# A Nanobody Against Pseudomonas Valyl-tRNA Synthetase

The target is listed as Pseudomonas valyl-tRNA synthetase, the enzyme that attaches valine to its tRNA, though the sequence may cover only part of it.

Target sequence: MRNVKITLIALALASGTTVAQGKALREGDRYMCSWGAGTAARAQELKLAGVSLYAARQKIQRYKFDKSWMRMMAMGITEQTYDSPSRLKPTAVRASFYEECVRYKLARK

Starting nanobody: QVQLQESGGGLVQPGGSLRLSCAASGSITSFRDLGWYRQPPGKQREWVATINNAGSTDYADSVKGRFAISRDNAKNTVYLQMNDLKPEDTAVYYCNASSFFSSSWGQGTQVTVSS

The two are predicted to dock like this:
């Protein structure tokens, strides 16, 4: 049973993660969603700047990848970003990716 | 898997208007982009318009100022308002819902603009 005090957003913002009202996203999933969102925004920046898909893949492959799935994910995100005809701002792409990633991860549980 | 069904196509005279609807079998809020594509007779499918989760829109140059995409999340529906229609807008129009994690296409609705 939870009290209304948990709804004090100012305290949650100050502490960052002290209280969760519902099912929490696992720390590994949160990291992946944030990292993927950054990758999507970078790919969109390159696309809007007129960088070819080939050159964009080269630039993003210079990321430090601790695991092979990260490299595969980054390449997939880059290709999907270039396949989209959208010229939306990179910040919009970042936000959309993160939101969808969180929903996807929570829906799988 | 979300299923999409387009409606609202038909025969219309040049200069006329049509409103296409795309009904989804589930929530559309989980998709990064909702969009409309079209396939003119004998040509490849081409992009028409996109609306993202934040409500930002983008359009192909050939339809800017004449077409407007919108969404109603409560009804799980995407719309394409098409004004000042021209013969070159004749095509099968497809709704698409896509994200970095899934993609769904509708079956299409025919729009014919003819005198």
């Amino acid at each position: 049973m939870r009290n209304v005090k948990i709804t004090l957003i100012a305290l949650a913002l100050a502490s960052g993660t002290t209280v969760a009202q519902g099912k929490a996203l696992r720390e590994g999933d949160r990291y992946m969603c944030s990292w993927g969102a950054g990758t999507a925004a970078r790919a969109q920046e390159l696309k809007l700047a007129g960088v070819s898909l080939y050159a964009a893949r080269q630039k993003i492959q210079r990321y430090k990848f601790d695991k092979s799935w990260m490299r595969m994910m980054a390449m997939g995100i880059t290709e999907q970003t270039y396949d989209s005809p959208s010229r939306l701002k990179p910040t919009a792409v970042r936000a959309s990716f993160y939101e969808e990633c969180v929903r996807y991860k929570l829906a799988r549980k | 898997q979300v299923q999409l069904q387009e409606s609202g196509g038909g025969l219309v005279q040049p200069g006329g208007s049509l409103r296409l609807s795309c009904a989804a079998s589930g929530s559309i809020t989980s998709f990064r982009d909702l969009g409309w594509y079209r396939q003119p007779p004998g040509k490849q499918r081409e992009w028409v318009a996109t609306i993202n989760n934040a409500g930002s829109t983008d359009y192909a140059d050939s339809v800017k100022g004449r077409f407007a995409i919108s969404r109603d999340n409560a009804k799980n529906t995407v719309y394409l308002q098409m004004n000042d229609l021209k013969p070159e807008d004749t095509a099968v129009y497809y709704c698409n819902a896509s994200s970095f994690f899934s993609s769904s296409w509708g079956q299409g609705t025919q729009v014919t603009v003819s005198s």

The site combines a helical surface, including the target's Ala40, Gln80, Val93, Phe97, Glu100 and Tyr104, with a loop running from Ser84 to Leu88. Residues are numbered sequentially along each chain, without an antibody numbering scheme.

All structures here are computed models, and every binding outcome is a prediction drawn from them. Each design is built on the current lead and compared with it. The starting nanobody, which has no reliable modeled placement on the target, fills that role first.

## Serine in place of Asn52, valine in place of Ser56

Both mutations lie in the binder's CDR2 loop, whose original contacts cannot be assigned. The design is superior by the score and becomes the current lead. Ser52 rests against the target's Pro85 and Ser86, and Val56 against Pro85. Valine plausibly suits the nonpolar proline ring, although the two contributions cannot be separated.

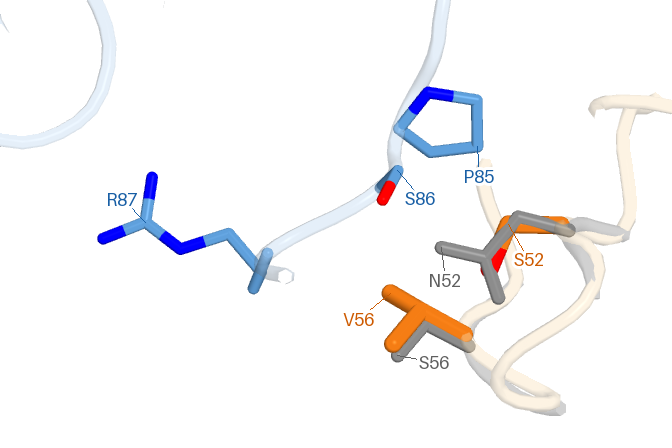
Ser52 and Val56 near the target's Pro85, Ser86 and Arg87, with old side chains gray, new ones orange and target residues blue. Here and below, any dashes link polar atoms that lie close in one sampled model; the text goes by what most predictions agree on, which may be fewer bonds.

## Leucine in place of Phe100

The binder's Phe100, in CDR3, lies against the target's Ala40, Gln80, Val93, Phe97 and Glu100, with backbone hydrogen bonds to Gln80 and Glu100. By the score, the leucine design is far inferior, and it has no dependable pose. Leucine is hydrophobic too, but probably lacks the breadth to fill this pocket.

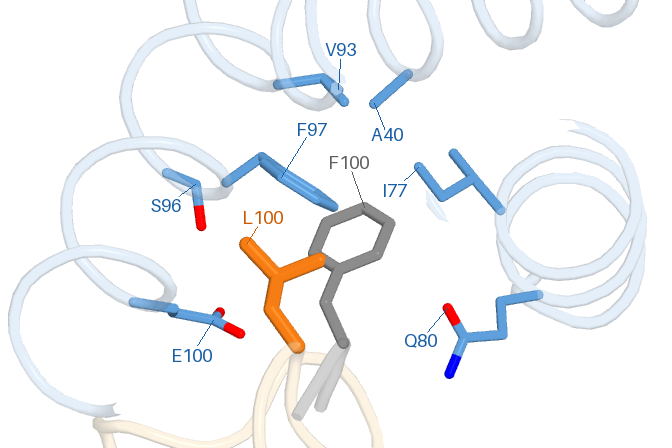
Leucine in place of Phe100, overlaid on the earlier pose among target residues including Ala40, Val93 and Phe97.

## Aspartate in place of Asn53, tryptophan in place of Phe100

The binder's Asn53, in CDR2, only grazes the target's Ser86 and Leu88, while Phe100 occupies the helical pocket. This pair proves far superior by the score, and both mutations are carried forward.

Asp53 hydrogen-bonds to the target's Ser86 and touches Leu88. Trp100 keeps the phenylalanine's contacts, reaches the target's Ile77 and adds a hydrogen bond to Ser96. A larger ring with an NH donor seems well matched to a nonpolar pocket with a polar rim, but either mutation may drive the gain.

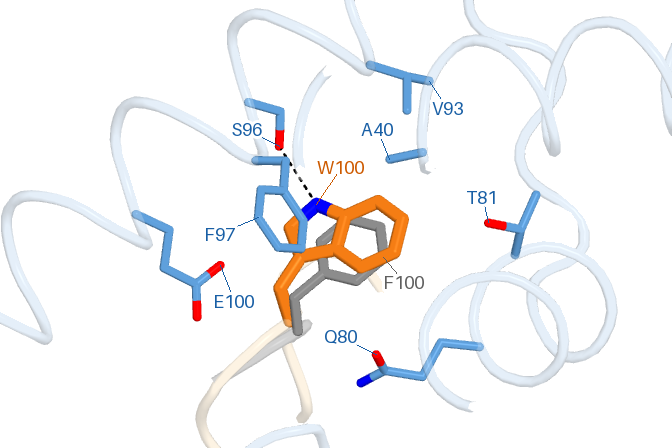
Tryptophan in place of Phe100, with the target's Ala40, Gln80, Val93, Ser96, Phe97 and Glu100.

## Isoleucine in place of Ser99

In CDR3, Ser99 hydrogen-bonds to the target's Glu100. Isoleucine leaves the design far inferior by the score, with no trustworthy placement. It cannot donate a side-chain hydrogen bond, and its branched bulk may crowd the carboxylate.

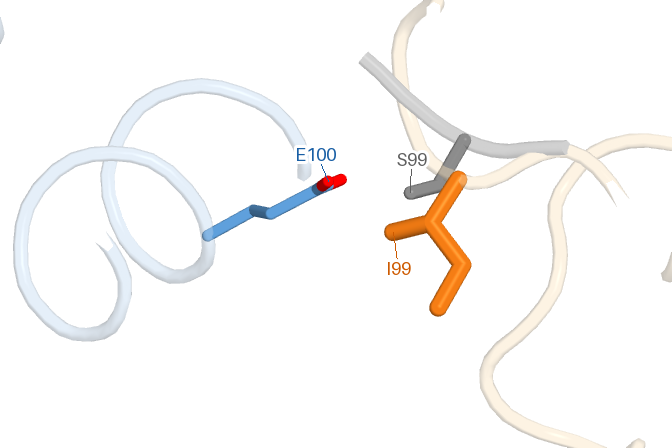
Isoleucine in place of Ser99, overlaid on the earlier pose beside the target's Glu100.

## Asparagine in place of Asp53, aspartate in place of Ser99

The binder's Asp53 contacts the target's Ser86 and Leu88, and Ser99 bonds to its Glu100. The score rates this design far inferior.

Asn53 holds no consistent contact, and Asp99 presses a negative charge against the target's Glu100. Trp100 loses its hydrogen bond to the target's Ser96, and the binder's Phe101 its backbone bond to Glu100, while the binder's Asn96 and Trp105 now touch the target's Lys5. Charge repulsion is a likely cause, though the reversal at 53 may contribute.

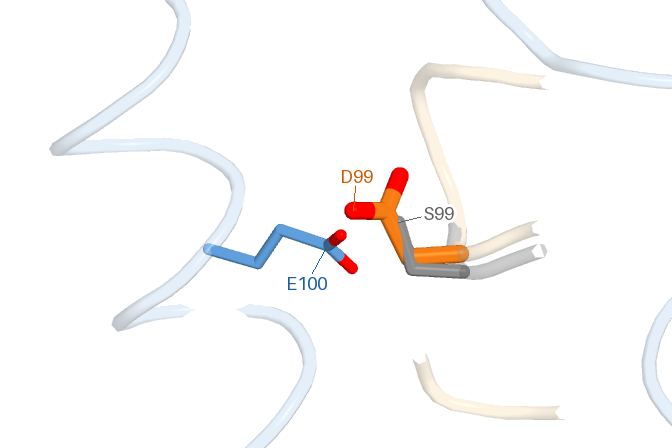
Aspartate in place of Ser99, beside the target's Glu100.

## Phenylalanine in place of Asp33, leucine in place of Ser99

Asp33, in CDR1, sits against the target's Ser84 and hydrogen-bonds to it, while Ser99 bonds to the target's Glu100. The result is far inferior by the score and lacks a credible pose. Both mutations exchange a small polar group for hydrophobic bulk, so either could be responsible.

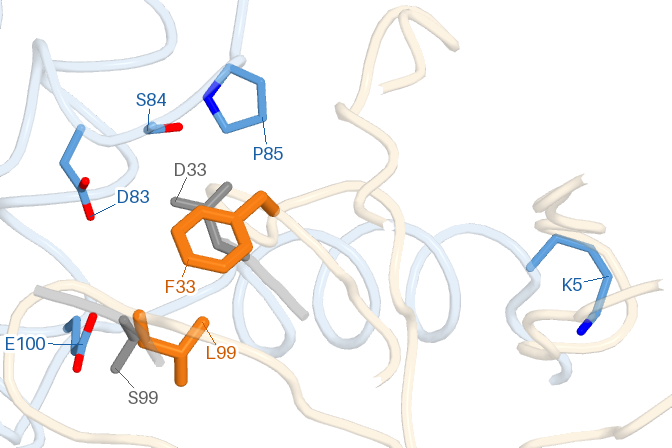
Phenylalanine in place of Asp33 and leucine in place of Ser99, with target residues including Ser84, Pro85 and Glu100.

## Aspartate in place of Ala54

Ala54, in CDR2, makes only glancing contact with the target's Leu88. With aspartate, the design is superior by the score and takes over as the current lead.

Asp54 lies against the target's Ser86 and Leu88, hydrogen-bonding to Ser86 and to the backbone of Arg87 and Leu88. A short carboxylate is a good acceptor for exposed backbone NH groups, which probably explains the gain.

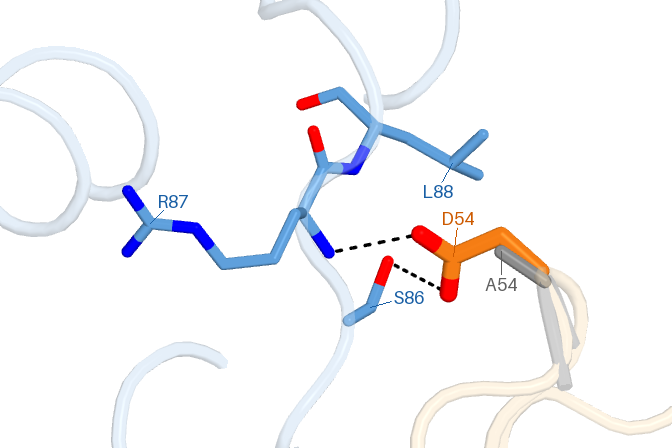
Aspartate in place of Ala54, with the target's Ser86, Arg87 and Leu88.

## Glycine in place of Ser52

The binder's Ser52 rests on the target's Pro85 and Ser86. By the score, glycine is about equivalent, so the lead stays. Gly52 scarcely reaches Pro85, the binder's Asp58 loses contact with that proline, and Asp54 loses its bond to Ser86. These interactions appear individually modest in value.

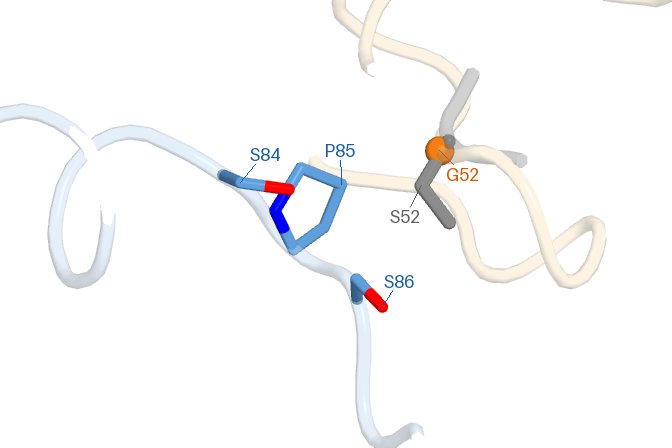
Glycine in place of Ser52, near the target's Ser84, Pro85 and Ser86.

## Asparagine in place of Ser102

Ser102, in CDR3, just brushes the target's Glu100. The score is essentially unchanged, and the mutation is not kept. Asparagine makes the same faint contact, suggesting a position at the margin of the interface.

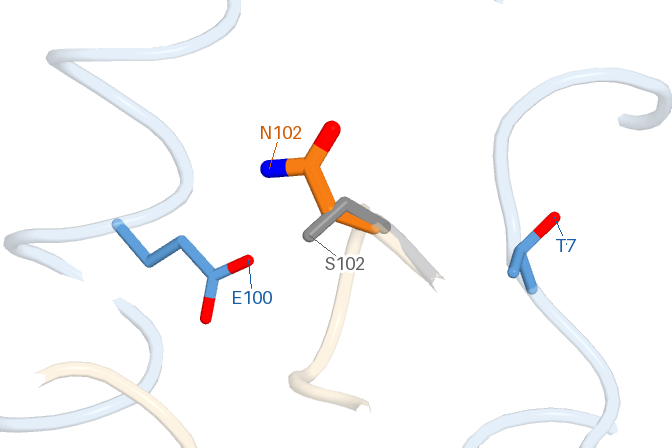
Asparagine in place of Ser102, with the target's Thr7 and Glu100.

## Tyrosine in place of Arg32, serine in place of Thr50

Arg32, in CDR1, hydrogen-bonds to the backbone of the target's Gln80, and Thr50, in CDR2, touches its Pro85. Together the mutations are far inferior by the score, and no reliable complex emerges. Tyrosine may fail to reproduce arginine's bond, and serine lacks threonine's methyl group, but the blame cannot be apportioned.

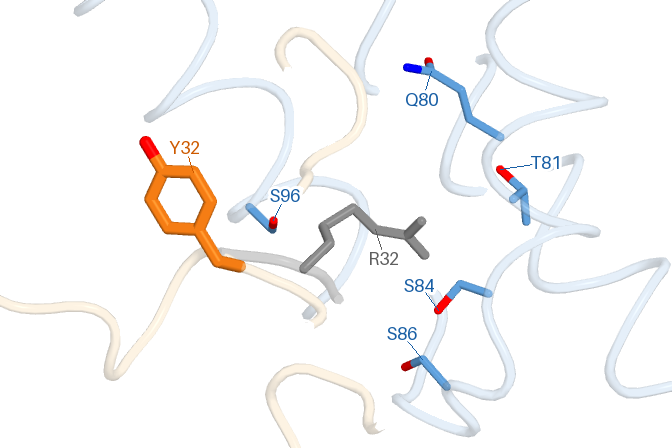
Tyrosine in place of Arg32, overlaid on the earlier pose near target residues including Gln80, Thr81 and Ser84.

## Glutamate in place of Asp33, leucine in place of Ser99

The binder's Asp33 and Ser99 hydrogen-bond to the target's Ser84 and Glu100, respectively. This design comes out far inferior by the score, with its placement uncertain. Keeping the charge at 33 does not rescue it. Given the isoleucine result, leucine at 99 could be enough to explain this, so the tolerance of position 33 remains unknown.

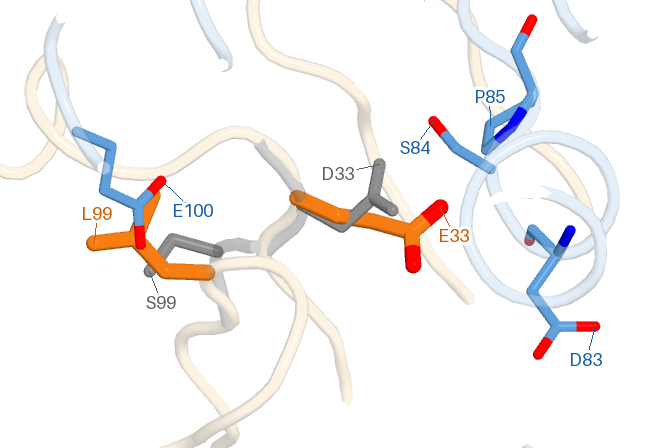
Glutamate in place of Asp33 and leucine in place of Ser99, overlaid on the earlier pose near the target's Asp83, Ser84, Pro85 and Glu100.

## Phenylalanine in place of Asp54

The binder's Asp54 hydrogen-bonds along the target loop from Ser86 to Leu88. Phenylalanine is inferior by the score. Its ring touches only Leu88, and although Trp100 picks up contact with the target's Ile77, nonpolar packing apparently cannot compensate for the missing hydrogen bonds.

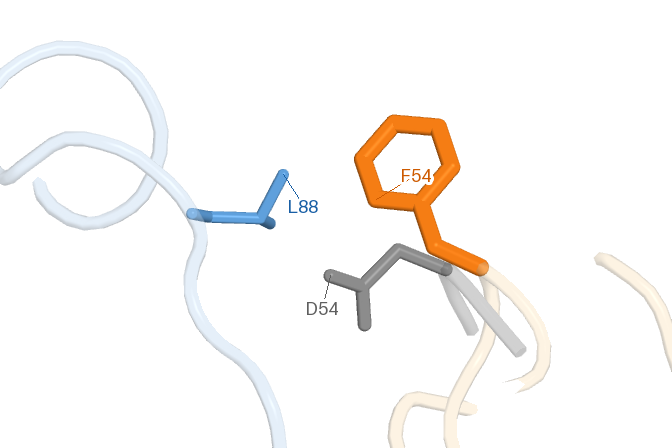
Phenylalanine in place of Asp54, beside the target's Leu88.

## Glycine in place of Ser52, tyrosine in place of Asp54

In the current lead, Ser52 contacts the target's Pro85 and Ser86, and Asp54 bonds to the adjoining stretch of loop. The score marks the combination as inferior.

The pose shifts, leaving Gly52 hardly touching the target's Pro85 and Tyr54 resting on Leu88 without hydrogen bonds. The binder's Asp53 gains contact with Leu88, while Asp58 leaves Pro85. Since glycine alone is neutral, losing Asp54 is the likelier cause.

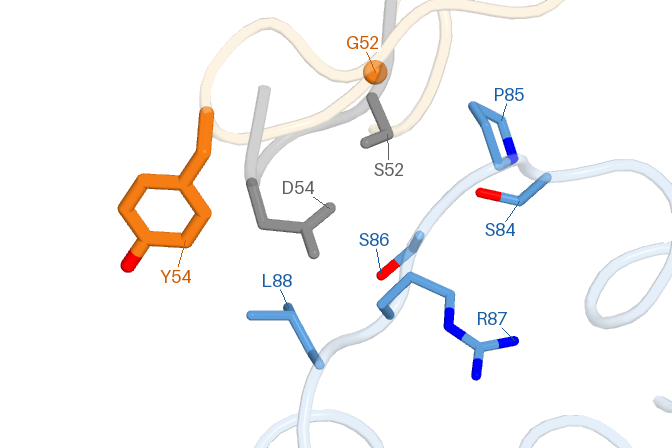
Glycine in place of Ser52 and tyrosine in place of Asp54, along the target loop from Ser84 to Leu88.

## Arginine in place of Phe101

Phe101, in CDR3, lies against the target's Phe97, Glu100, Cys101 and Tyr104, with a backbone hydrogen bond to Glu100. The arginine design is far inferior by the score.

The binder adopts a different pose, in which Arg101 forms a salt bridge with the target's Glu100, touches Gln80 and bonds to the backbone of Ala10. The charge pair seems a poor substitute for a ring on this aromatic patch.

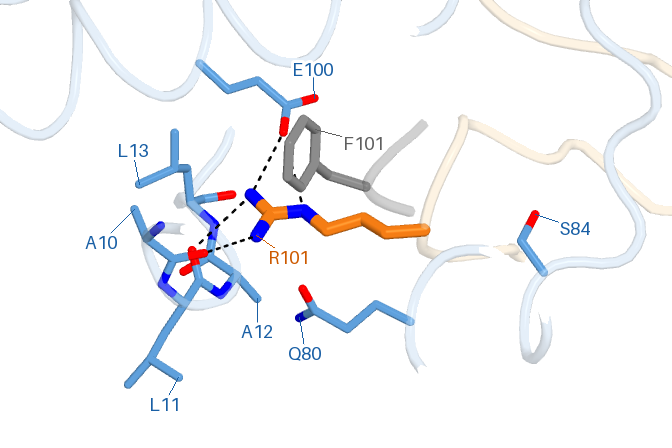
Arginine in place of Phe101, with target residues including Ala10, Gln80 and Glu100.

## Glutamate in place of Ser102

The binder's Ser102 has only slight contact with the target's Glu100. Glutamate is level with the lead by the score and is not retained. It too barely meets Glu100, so the like charges probably stay far enough apart to matter little.

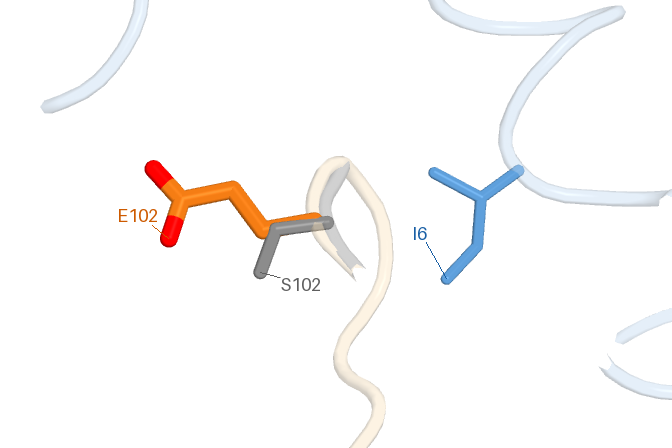
Glutamate in place of Ser102, with the target's Ile6.

## Proline in place of Arg32, threonine in place of Phe101

The binder's Arg32 bonds to the backbone of the target's Gln80, and Phe101 covers the patch around its Phe97 and Tyr104. By the score the design is far inferior, and its pose is unresolved. Proline cannot donate the hydrogen bond and threonine offers little nonpolar surface, so either loss might suffice.

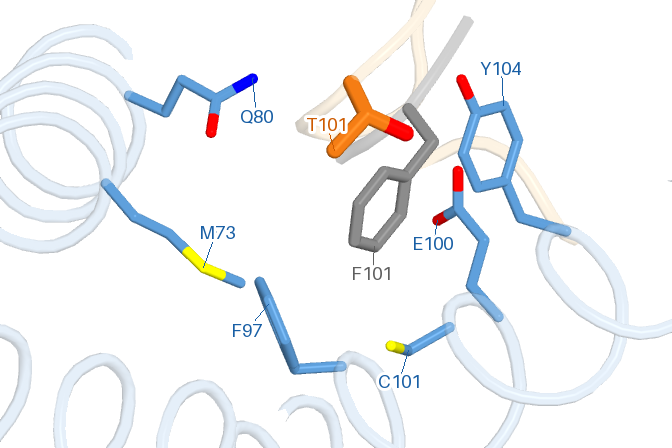
Threonine in place of Phe101, overlaid on the earlier pose near target residues including Phe97, Cys101 and Tyr104.

## What this target wants from a binder

The best design carries Ser52, Asp53, Asp54, Val56 and Trp100. It is far superior to the start by the score, and its interface is predicted with confidence.

Final nanobody: QVQLQESGGGLVQPGGSLRLSCAASGSITSFRDLGWYRQPPGKQREWVATISDDGVTDYADSVKGRFAISRDNAKNTVYLQMNDLKPEDTAVYYCNASSWFSSSWGQGTQVTVSS

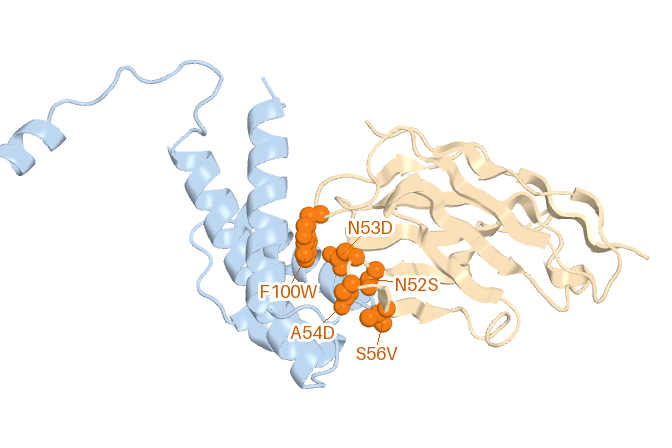
The final complex, with the target pale blue, the binder pale orange and side chains that differ from the start as orange spheres.

On the target's helices, the predictions favor two aromatic residues from CDR3: tryptophan at 100, in the pocket around Ala40, Val93 and Phe97, and phenylalanine at 101, against Phe97 and Tyr104. Beside them, position 99 appears to need a small hydrogen-bond donor such as serine for the target's Glu100.

On the target's loop, they favor aspartate at binder position 54 to engage the backbone, with Thr50, Ser52, Val56 and Asp58 gathered around the target's Pro85. Asp53 arrives with a large gain but has no steady contact in the final model. Arg32 and Asp33 supply hydrogen bonds worth preserving, though neither is tested alone.

The binder's position 52 tolerates glycine, and 102 accepts asparagine or glutamate. The predictions argue against a smaller aliphatic residue at 100, arginine at 101, aromatic rings at 54, and hydrophobic bulk or, probably, negative charge at 99.